# Fitting a nanobody to a VapC toxin

A phenylalanine sits on a helix of this target, offering its ring to an approaching binder. The protein is a VapC family toxin from a type II toxin-antitoxin system of the DPANN group, and the binder was a nanobody. Every structure and outcome here was predicted, with no binding measurements involved.

Target sequence: MTVTFDSYAWIEYFSGSKKGEKVKEIIDGSGAILTPSVCLLEIKAKYLREGKEHAGRIEFICFRSKIVELNKEIALRAADEKNDKKLHAADAIVYATAMQNNSILLTGDQHLKNLEGVDFL

Starting nanobody: QVQLVESGGGLVQAGGSLRLSCAASGFLDDDAQTHWYRQAPGKEREWVAAIIMSSGSSHYADSVKGRFTISRDNAKNTVYLQMNSLKPEDTAVYYCNVLFEGPNGLVYSYWGQGTQVTVSS

Here is the predicted structure of the unmutated complex.
């Protein structure tokens, strides 16, 4: 089973929170993990603002998961999702990436909670 | 289409070593990632290590760091897992998994059949 992580899932994992324990089980467990490339922007920018270590964390994401680039097919699907579900652009790209790859989206973002194909943290 | 065949498993005493191989047939993109997973009896499959085929850069789960080394031989389209200082808890079926992004932006995932490793105390 393939799971797509958003920025929320990765950040919870690295913080070691209660929600991060569920994320750790998936990271340590079975199946492919996908990471939309836009999440690298969000994660690195957050850690830069907070003055936290980011290089090792970004490296781990790129080894443990497969980075999925924003291409034309995903961008156009994200536009449909953005319009139909009233999503901000980044959330639409993340959701479209997960749906394009027939994967489950793991997130704790309340805006995505009730969408089809979401495993809410 | 890619087919993966693992080999090199067997029975070994604690403290011993084994070298696993994962041979790929078919075409792989340079950005392919090869992962090793393992599944102990009665447990869920867990991630062990990954290597990026183009660079040879690698990363490991904490439980195997310093004991296991992942490497590749691109001329033979083969990935290796050198397992040293083996412990009874390393007993599992070991699987290789290859991920790469296809021309449509879809991530393709291929699995081998697994090879049994048994570490006696």
């Amino acid at each position: 089973m393939t799971v797509t992580f958003d920025s929320y899932a990765w950040i919870e994992y690295f913080s070691g929170s209660k929600k991060g324990e569920k994320v750790k089980e998936i990271i340590d467990g079975s199946g492919a993990i996908l990471t939309p490339s836009v999440c690298l922007l969000e994660i690195k920018a957050k850690y830069l603002r907070e003055g936290k270590e980011h290089a090792g964390r970004i490296e781990f994401i790129c080894f443990r998961s497969k980075i999925v680039e924003l291409n034309k097919e995903i961008a156009l699907r994200a536009a449909d999702e953005k319009n139909d579900k009233k999503l901000h652009a980044a959330d639409a790209i993340v959701y479209a990436t997960a749906m394009q790859n027939n994967s489950i989206l793991l997130t704790g973002d309340q805006h995505l909670k009730n969408l089809e194909g979401v495993d809410f943290l | 289409q890619v087919q993966l065949v693992e080999s090199g498993g067997g029975l070994v005493q604690a403290g011993g070593s084994l070298r696993l191989s994962c041979a790929a047939s078919g075409f792989l993109d340079d950005d392919a990632q090869t992962h090793w997973y393992r599944q102990a009896p009665g447990k869920e499959r867990e991630w062990v290590a990954a290597i990026i085929m183009s660079s040879g850069s690698s990363h490991y789960a904490d439980s195997v760091k310093g004991r296991f080394t992942i490497s590749r031989d691109n001329a033979k389209n083969t990935v290796y897992l050198q397992m040293n200082s083996l412990k009874p808890e390393d007993t599992a079926v070991y699987y290789c998994n290859v991920l790469f992004e296809g021309p449509n932006g879809l991530v393709y995932s291929y699995w081998g059949q697994g090879t049994q490793v048994t570490v006696s105390s």

Residues are numbered sequentially along each chain, not by an antibody scheme. A script chose the swaps, all in the nanobody, and each candidate was built from and compared with the baseline, the best design so far.

## 1. Q33D/H59L

In CDR1, Gln33 hydrogen-bonded to the backbone of target Cys62 and Ser65 and rested against Lys66. In CDR2, His59 lay against target Phe60 and Phe63. Our calculations indicated that these swaps strongly disfavored complex formation.

No reliable binding arrangement emerged. Aspartate may have been too short and too costly to bury, but either swap could have been responsible.

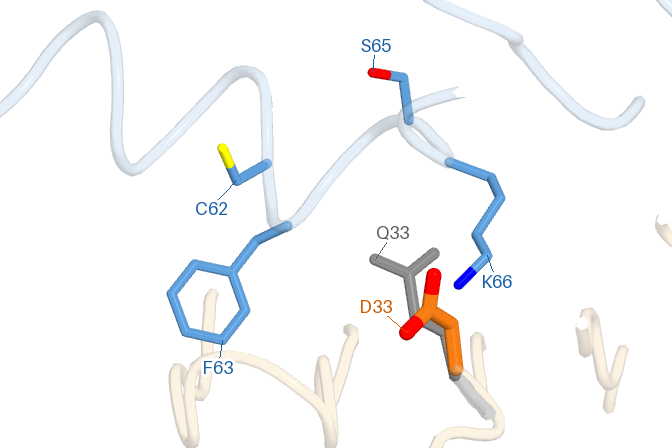
Q33D overlaid on the earlier pose, with the old side chain gray, the new one orange, and target Cys62, Phe63, Ser65 and Lys66 blue. Each close-up shows one of several predicted models, with close polar atoms joined by dashes; the text follows the consensus of the predictions, so the two can differ.

## 2. Q33Y

This candidate changed only Gln33, the partner of that same stretch of target backbone. The predicted effect on binding was highly unfavorable.

The nanobody could no longer be placed with confidence. Tyrosine was probably too bulky for the space.

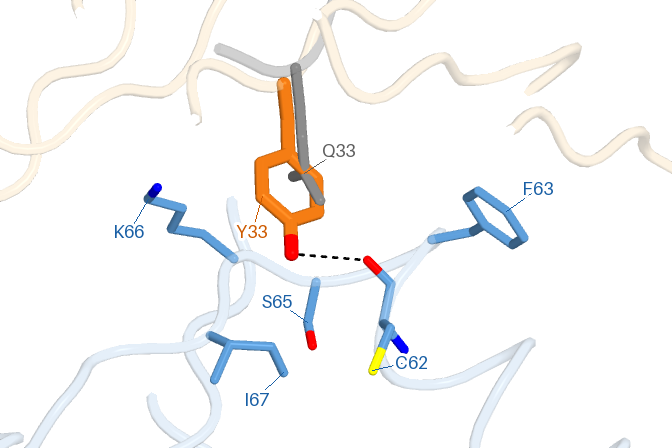
Q33Y beside target Cys62, Phe63, Ser65, Lys66 and Ile67.

## 3. S58H/V107N

Ser58 in CDR2 grazed target Phe63. Val107 in CDR3 sat against target Leu34 and Lys66, with a backbone hydrogen bond to Asn101. With both swaps, the complex was expected to be much less stable.

Its geometry became uncertain. A polar amide may have suited the greasy spot at target Leu34 poorly, though V107N was not tested alone.

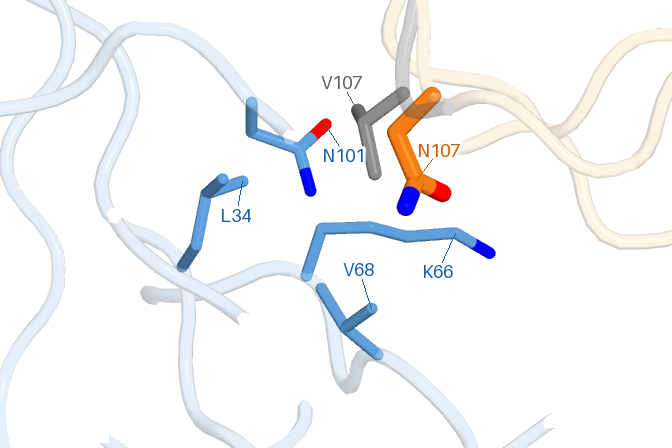
V107N overlaid on the earlier pose, near target Leu34, Lys66, Val68 and Asn101.

## 4. I52N/L99G/V107W

Ile52 in CDR2 leaned on target Phe63. In CDR3, Leu99 covered target Ala32 and Lys66, and Val107 met target Leu34 and Lys66. After these swaps, the predicted affinity was far lower.

There was no dependable model to inspect. One hydrophobic side chain had turned polar, another had vanished and a third had grown much larger, and any of these could have spoiled the fit.

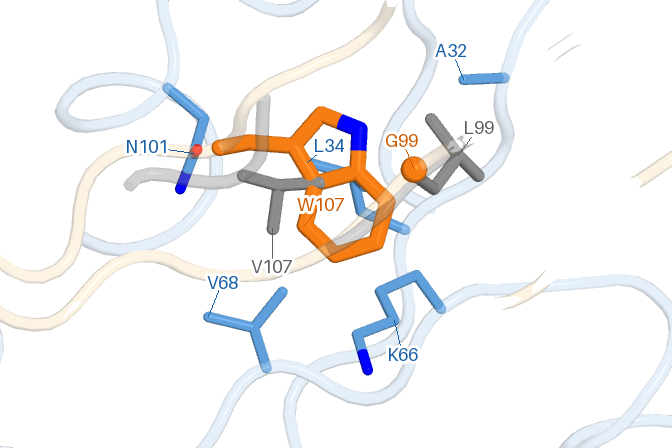
V107W and L99G overlaid on the earlier pose, with target Ala32, Leu34, Lys66, Val68 and Asn101.

## 5. Q33L

Gln33 next became leucine, similar in size but without the amide that bonded to target Cys62 and Ser65. Our calculations indicated that this favored complex formation, and the candidate became the baseline.

Leu33 nestled against target Phe63, Ser65 and Lys66. Binder His35 gained a hydrogen bond to the backbone of target Phe63, and binder Ala50 closed in on that residue, although the framework lost hydrogen bonds to target Asp28, Ser30 and Gly31. A medium-sized hydrophobic side chain apparently seated this face better.

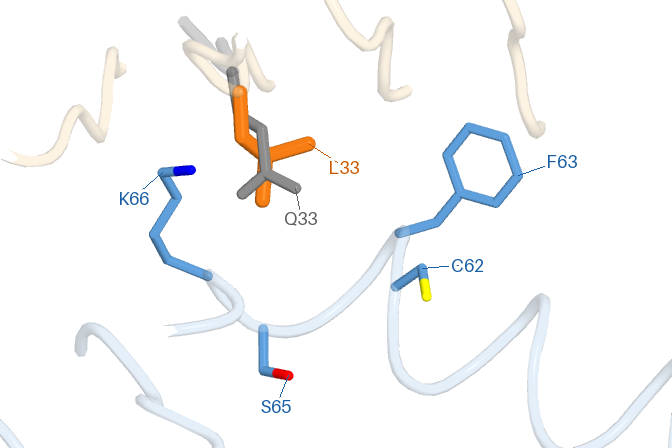
Q33L beside target Cys62, Phe63, Ser65 and Lys66.

## 6. G105S

Gly105 in CDR3 made a backbone hydrogen bond to target Asn101. Serine had essentially no predicted effect on binding, so glycine stayed.

Ser105 only brushed target Asn71, Glu73 and Asn101, while binder Leu99 picked up contact with target Ala32. That gain may have offset the missing bond.

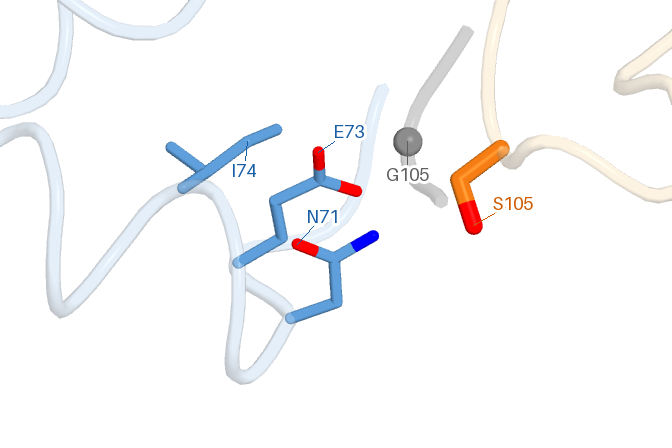
G105S near target Asn71, Glu73 and Ile74.

## 7. S57G/L106I/S109D

Ser57 in CDR2 rested on target Phe63. In CDR3, Leu106 lay against target Gln100 and Asn101, and Ser109 skimmed target Ala32. With all three swaps, the complex was expected to be more stable, and they were carried forward.

Gly57 had only slight contact with target Phe63, Ile106 kept just Gln100, and Asp109 remained at the fringe. Binder Pro103 gained a backbone hydrogen bond to target Asn71, while binder Leu33 drew away from target Ser65. These contacts did not clearly explain the improvement.

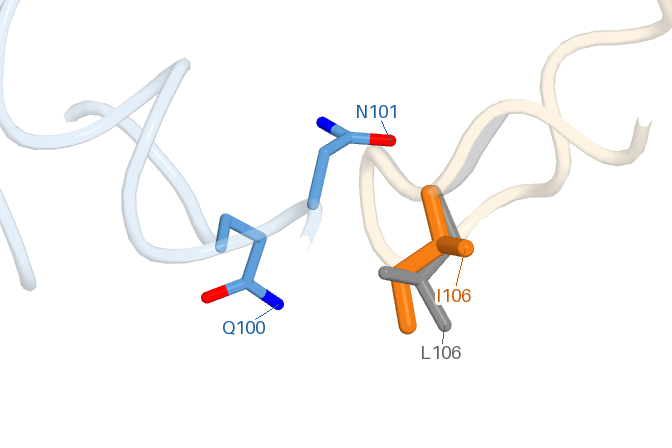
L106I beside target Gln100 and Asn101.

## 8. L33I/G56P

Leu33 now touched target Phe63 and Lys66, whereas Gly56 in CDR2 had no consistent partner. After these swaps, the computed affinity was higher, making this the new baseline.

Ile33 held on to target Lys66, and Pro56 lightly met target Glu59 and Phe63. Target Arg64 gained contact with binder His35 and a hydrogen bond from binder Tyr37. Binder Trp47 recovered its backbone bond to target Asp28, and binder Asp31 no longer sat near the like charge of target Glu69, though the Pro103 bond was lost. Proline may have stiffened CDR2, or isoleucine may have fitted more neatly; their effects could not be separated.

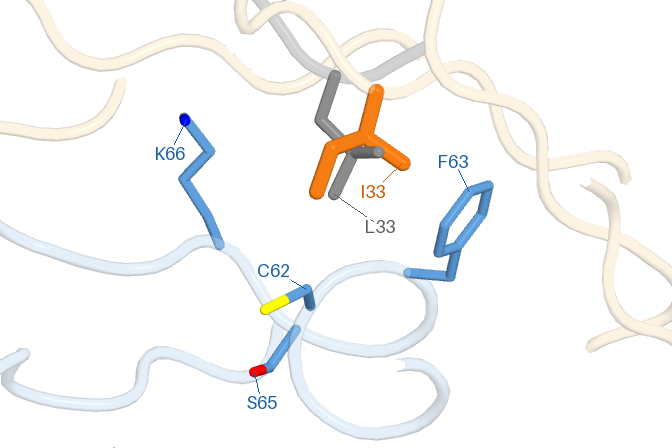
L33I beside target Cys62, Phe63, Ser65 and Lys66.

## 9. I33D/F100I/G105Q

Ile33 pressed against target Lys66, which Phe100 in CDR3 only grazed, and Gly105 bonded to target Asn101. Our calculations indicated that this trio heavily disfavored complex formation.

No trustworthy arrangement was found. Aspartate at position 33 was again a suspect, despite the nearby lysine, but glutamine might also have crowded CDR3.

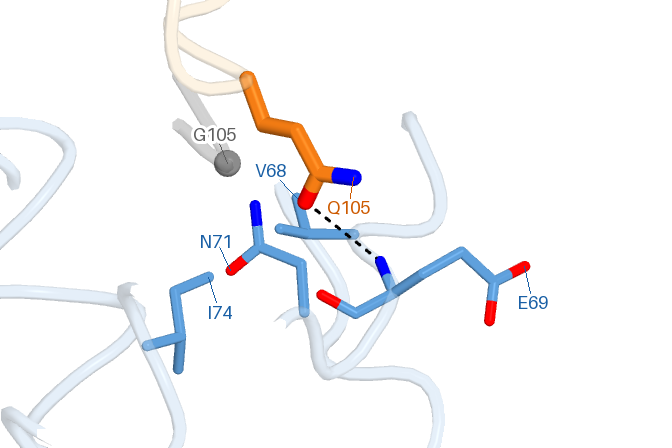
G105Q near target Val68, Glu69, Asn71 and Ile74.

## 10. I51V/F100Y/N104H

Ile51 in CDR2 and Phe100 made glancing contact with target Phe63 and Lys66, respectively. Asn104 in CDR3 lay against target Glu73, with a backbone hydrogen bond to Gln100. The predicted effect was about neutral, and the baseline stood.

His104 preserved those contacts and added a hydrogen bond to target Glu73, while Val51 and Tyr100 stayed peripheral. The extra bond perhaps gained little because water competes for such polar groups.

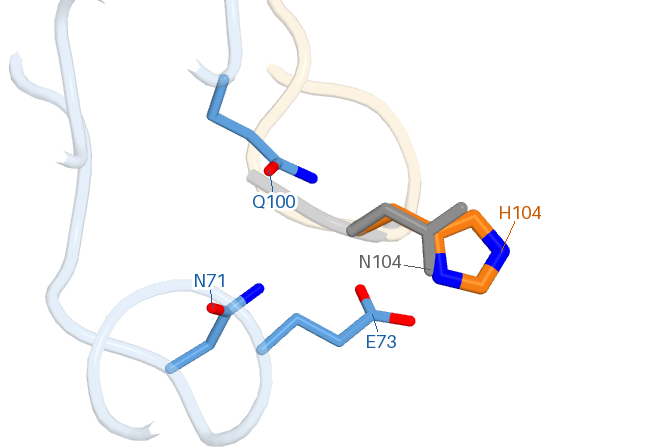
N104H beside target Asn71, Glu73 and Gln100.

## 11. G105D

This swap put a negative charge on Gly105, whose backbone bonded to target Asn101. With aspartate there, the complex was expected to be far less stable.

The nanobody shifted, and Asp105 settled against target His88 and hydrogen-bonded to it. Binder His35 and Trp47 lost their bonds to target Phe63 and Gly29, and binder Leu99 left target Ala32. Repulsion from target Glu69 and Glu73 may have displaced the loop, which would fit the tolerance for uncharged serine.

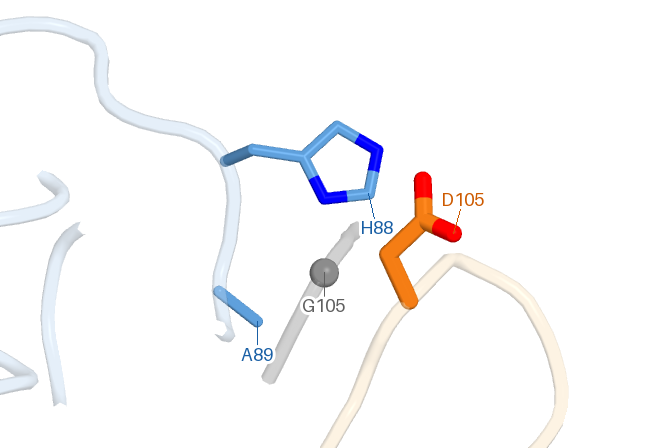
G105D with target His88 and Ala89, the old binder overlaid on the new pose.

## 12. S58G/L99A/G105Y

Ser58 skimmed target Phe63, Leu99 covered target Ala32 and Lys66, and Gly105 bonded to target Asn101. After these swaps, the modelled affinity was much lower.

The nanobody's placement was unresolved. Trimming Leu99 could have left a gap, and tyrosine may have been too large for position 105.

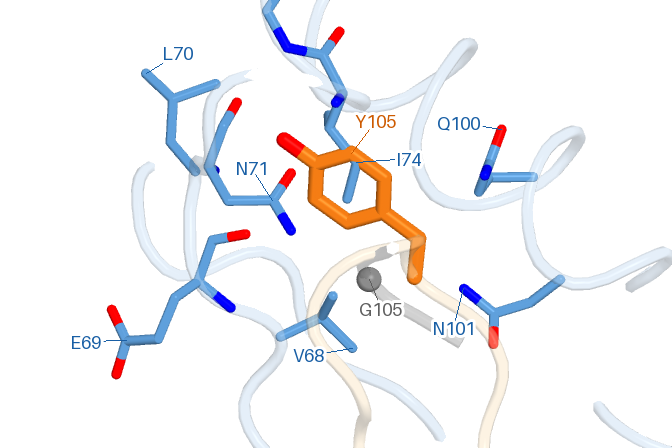
G105Y overlaid on the earlier pose, among target residues including Val68, Glu69, Asn71, Ile74 and Asn101.

## 13. G105S

Serine replaced Gly105 again, this time in the newer baseline, where glycine still bonded to target Asn101. Our calculations indicated that it was roughly neutral toward complex formation, and it was not kept.

Ser105 retained the backbone bond, added a hydrogen bond to target Asn71 and touched Ile74, but binder Leu99 lost target Ala32. Gains and losses again seemed to cancel.

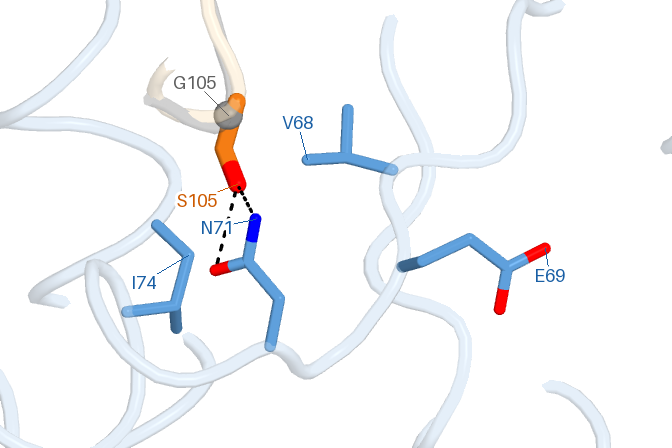
G105S near target Val68, Glu69, Asn71 and Ile74.

## 14. I33W/I52V

Binder Ile33 and Ile52 rested on target Lys66 and Phe63, respectively. Enlarging the first and shortening the second was predicted to be very unfavorable.

No convincing complex resulted. As with tyrosine earlier, a large ring probably overfilled position 33, although the smaller Val52 may have contributed.

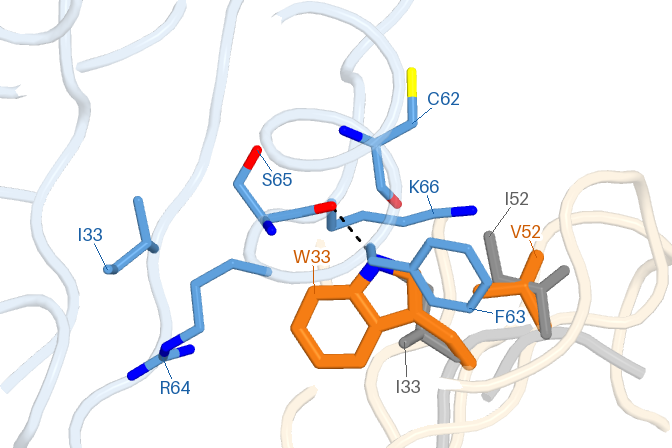
I33W and I52V with the target's own Ile33, Cys62, Phe63, Arg64, Ser65 and Lys66.

## 15. D31Y/G57S/H59N

Asp31 in CDR1 made a backbone hydrogen bond to target Lys66. Gly57 brushed target Glu59 and Phe63, and His59 lay across target Glu59, Phe60 and Phe63. With these swaps, the complex was expected to be much less stable.

The new contacts could not be assigned reliably. Removing the histidine ring from beside two phenylalanines was a plausible cause, but none of the three swaps was isolated.

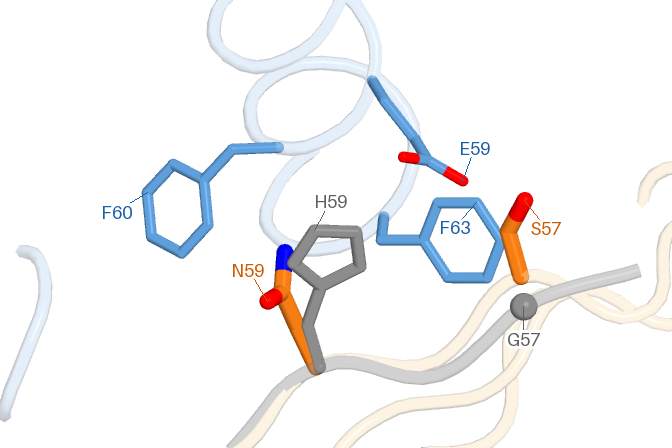
H59N and G57S overlaid on the earlier pose, beside target Glu59, Phe60 and Phe63.

## What this target wants

The best design was candidate 8, carrying Q33I/G56P/S57G/L106I/S109D relative to the start. It was predicted to bind far better than the starting nanobody, with a confidently modelled interface.

Final nanobody: QVQLVESGGGLVQAGGSLRLSCAASGFLDDDAITHWYRQAPGKEREWVAAIIMSSPGSHYADSVKGRFTISRDNAKNTVYLQMNSLKPEDTAVYYCNVLFEGPNGIVYDYWGQGTQVTVSS

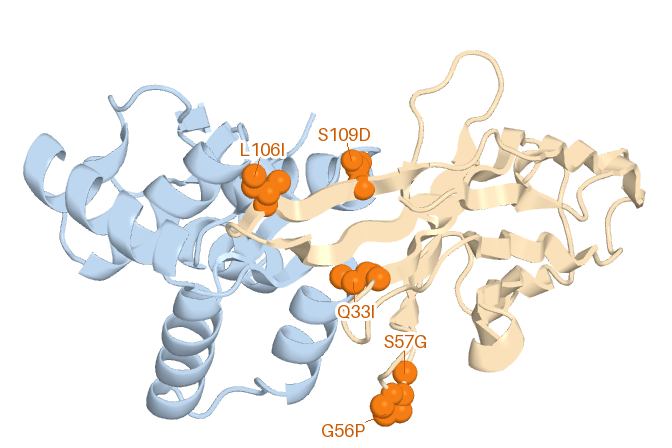
The final complex, with the target pale blue, the nanobody pale orange and the changed side chains as orange spheres.

The predictions favored close, largely hydrophobic packing around target Phe63 and Lys66. Binder Ala50, Ile52 and His59 surrounded the phenylalanine, while Ile33, Leu99 and Val107 lined the lysine. The clearest preference was for a medium-sized aliphatic side chain at binder position 33, where leucine helped on its own and isoleucine did well alongside Pro56.

Hydrogen bonds framed this core. Binder Asp31 and His35 bonded to target Lys66 and Phe63, framework Tyr37 reached target Arg64, and the backbones of framework Arg45 and Trp47 met target residues 28 to 30. CDR3 bonded to target Glu69, Gln100 and Asn101, and its position 105 did best small and uncharged, as glycine or serine.

The predictions argued against an aromatic ring at binder position 33 and aspartate at 105. Less certainly, because those swaps came in groups, they also discouraged aspartate at 33, larger side chains at 105, and replacing binder Ile52, His59, Leu99 or Val107.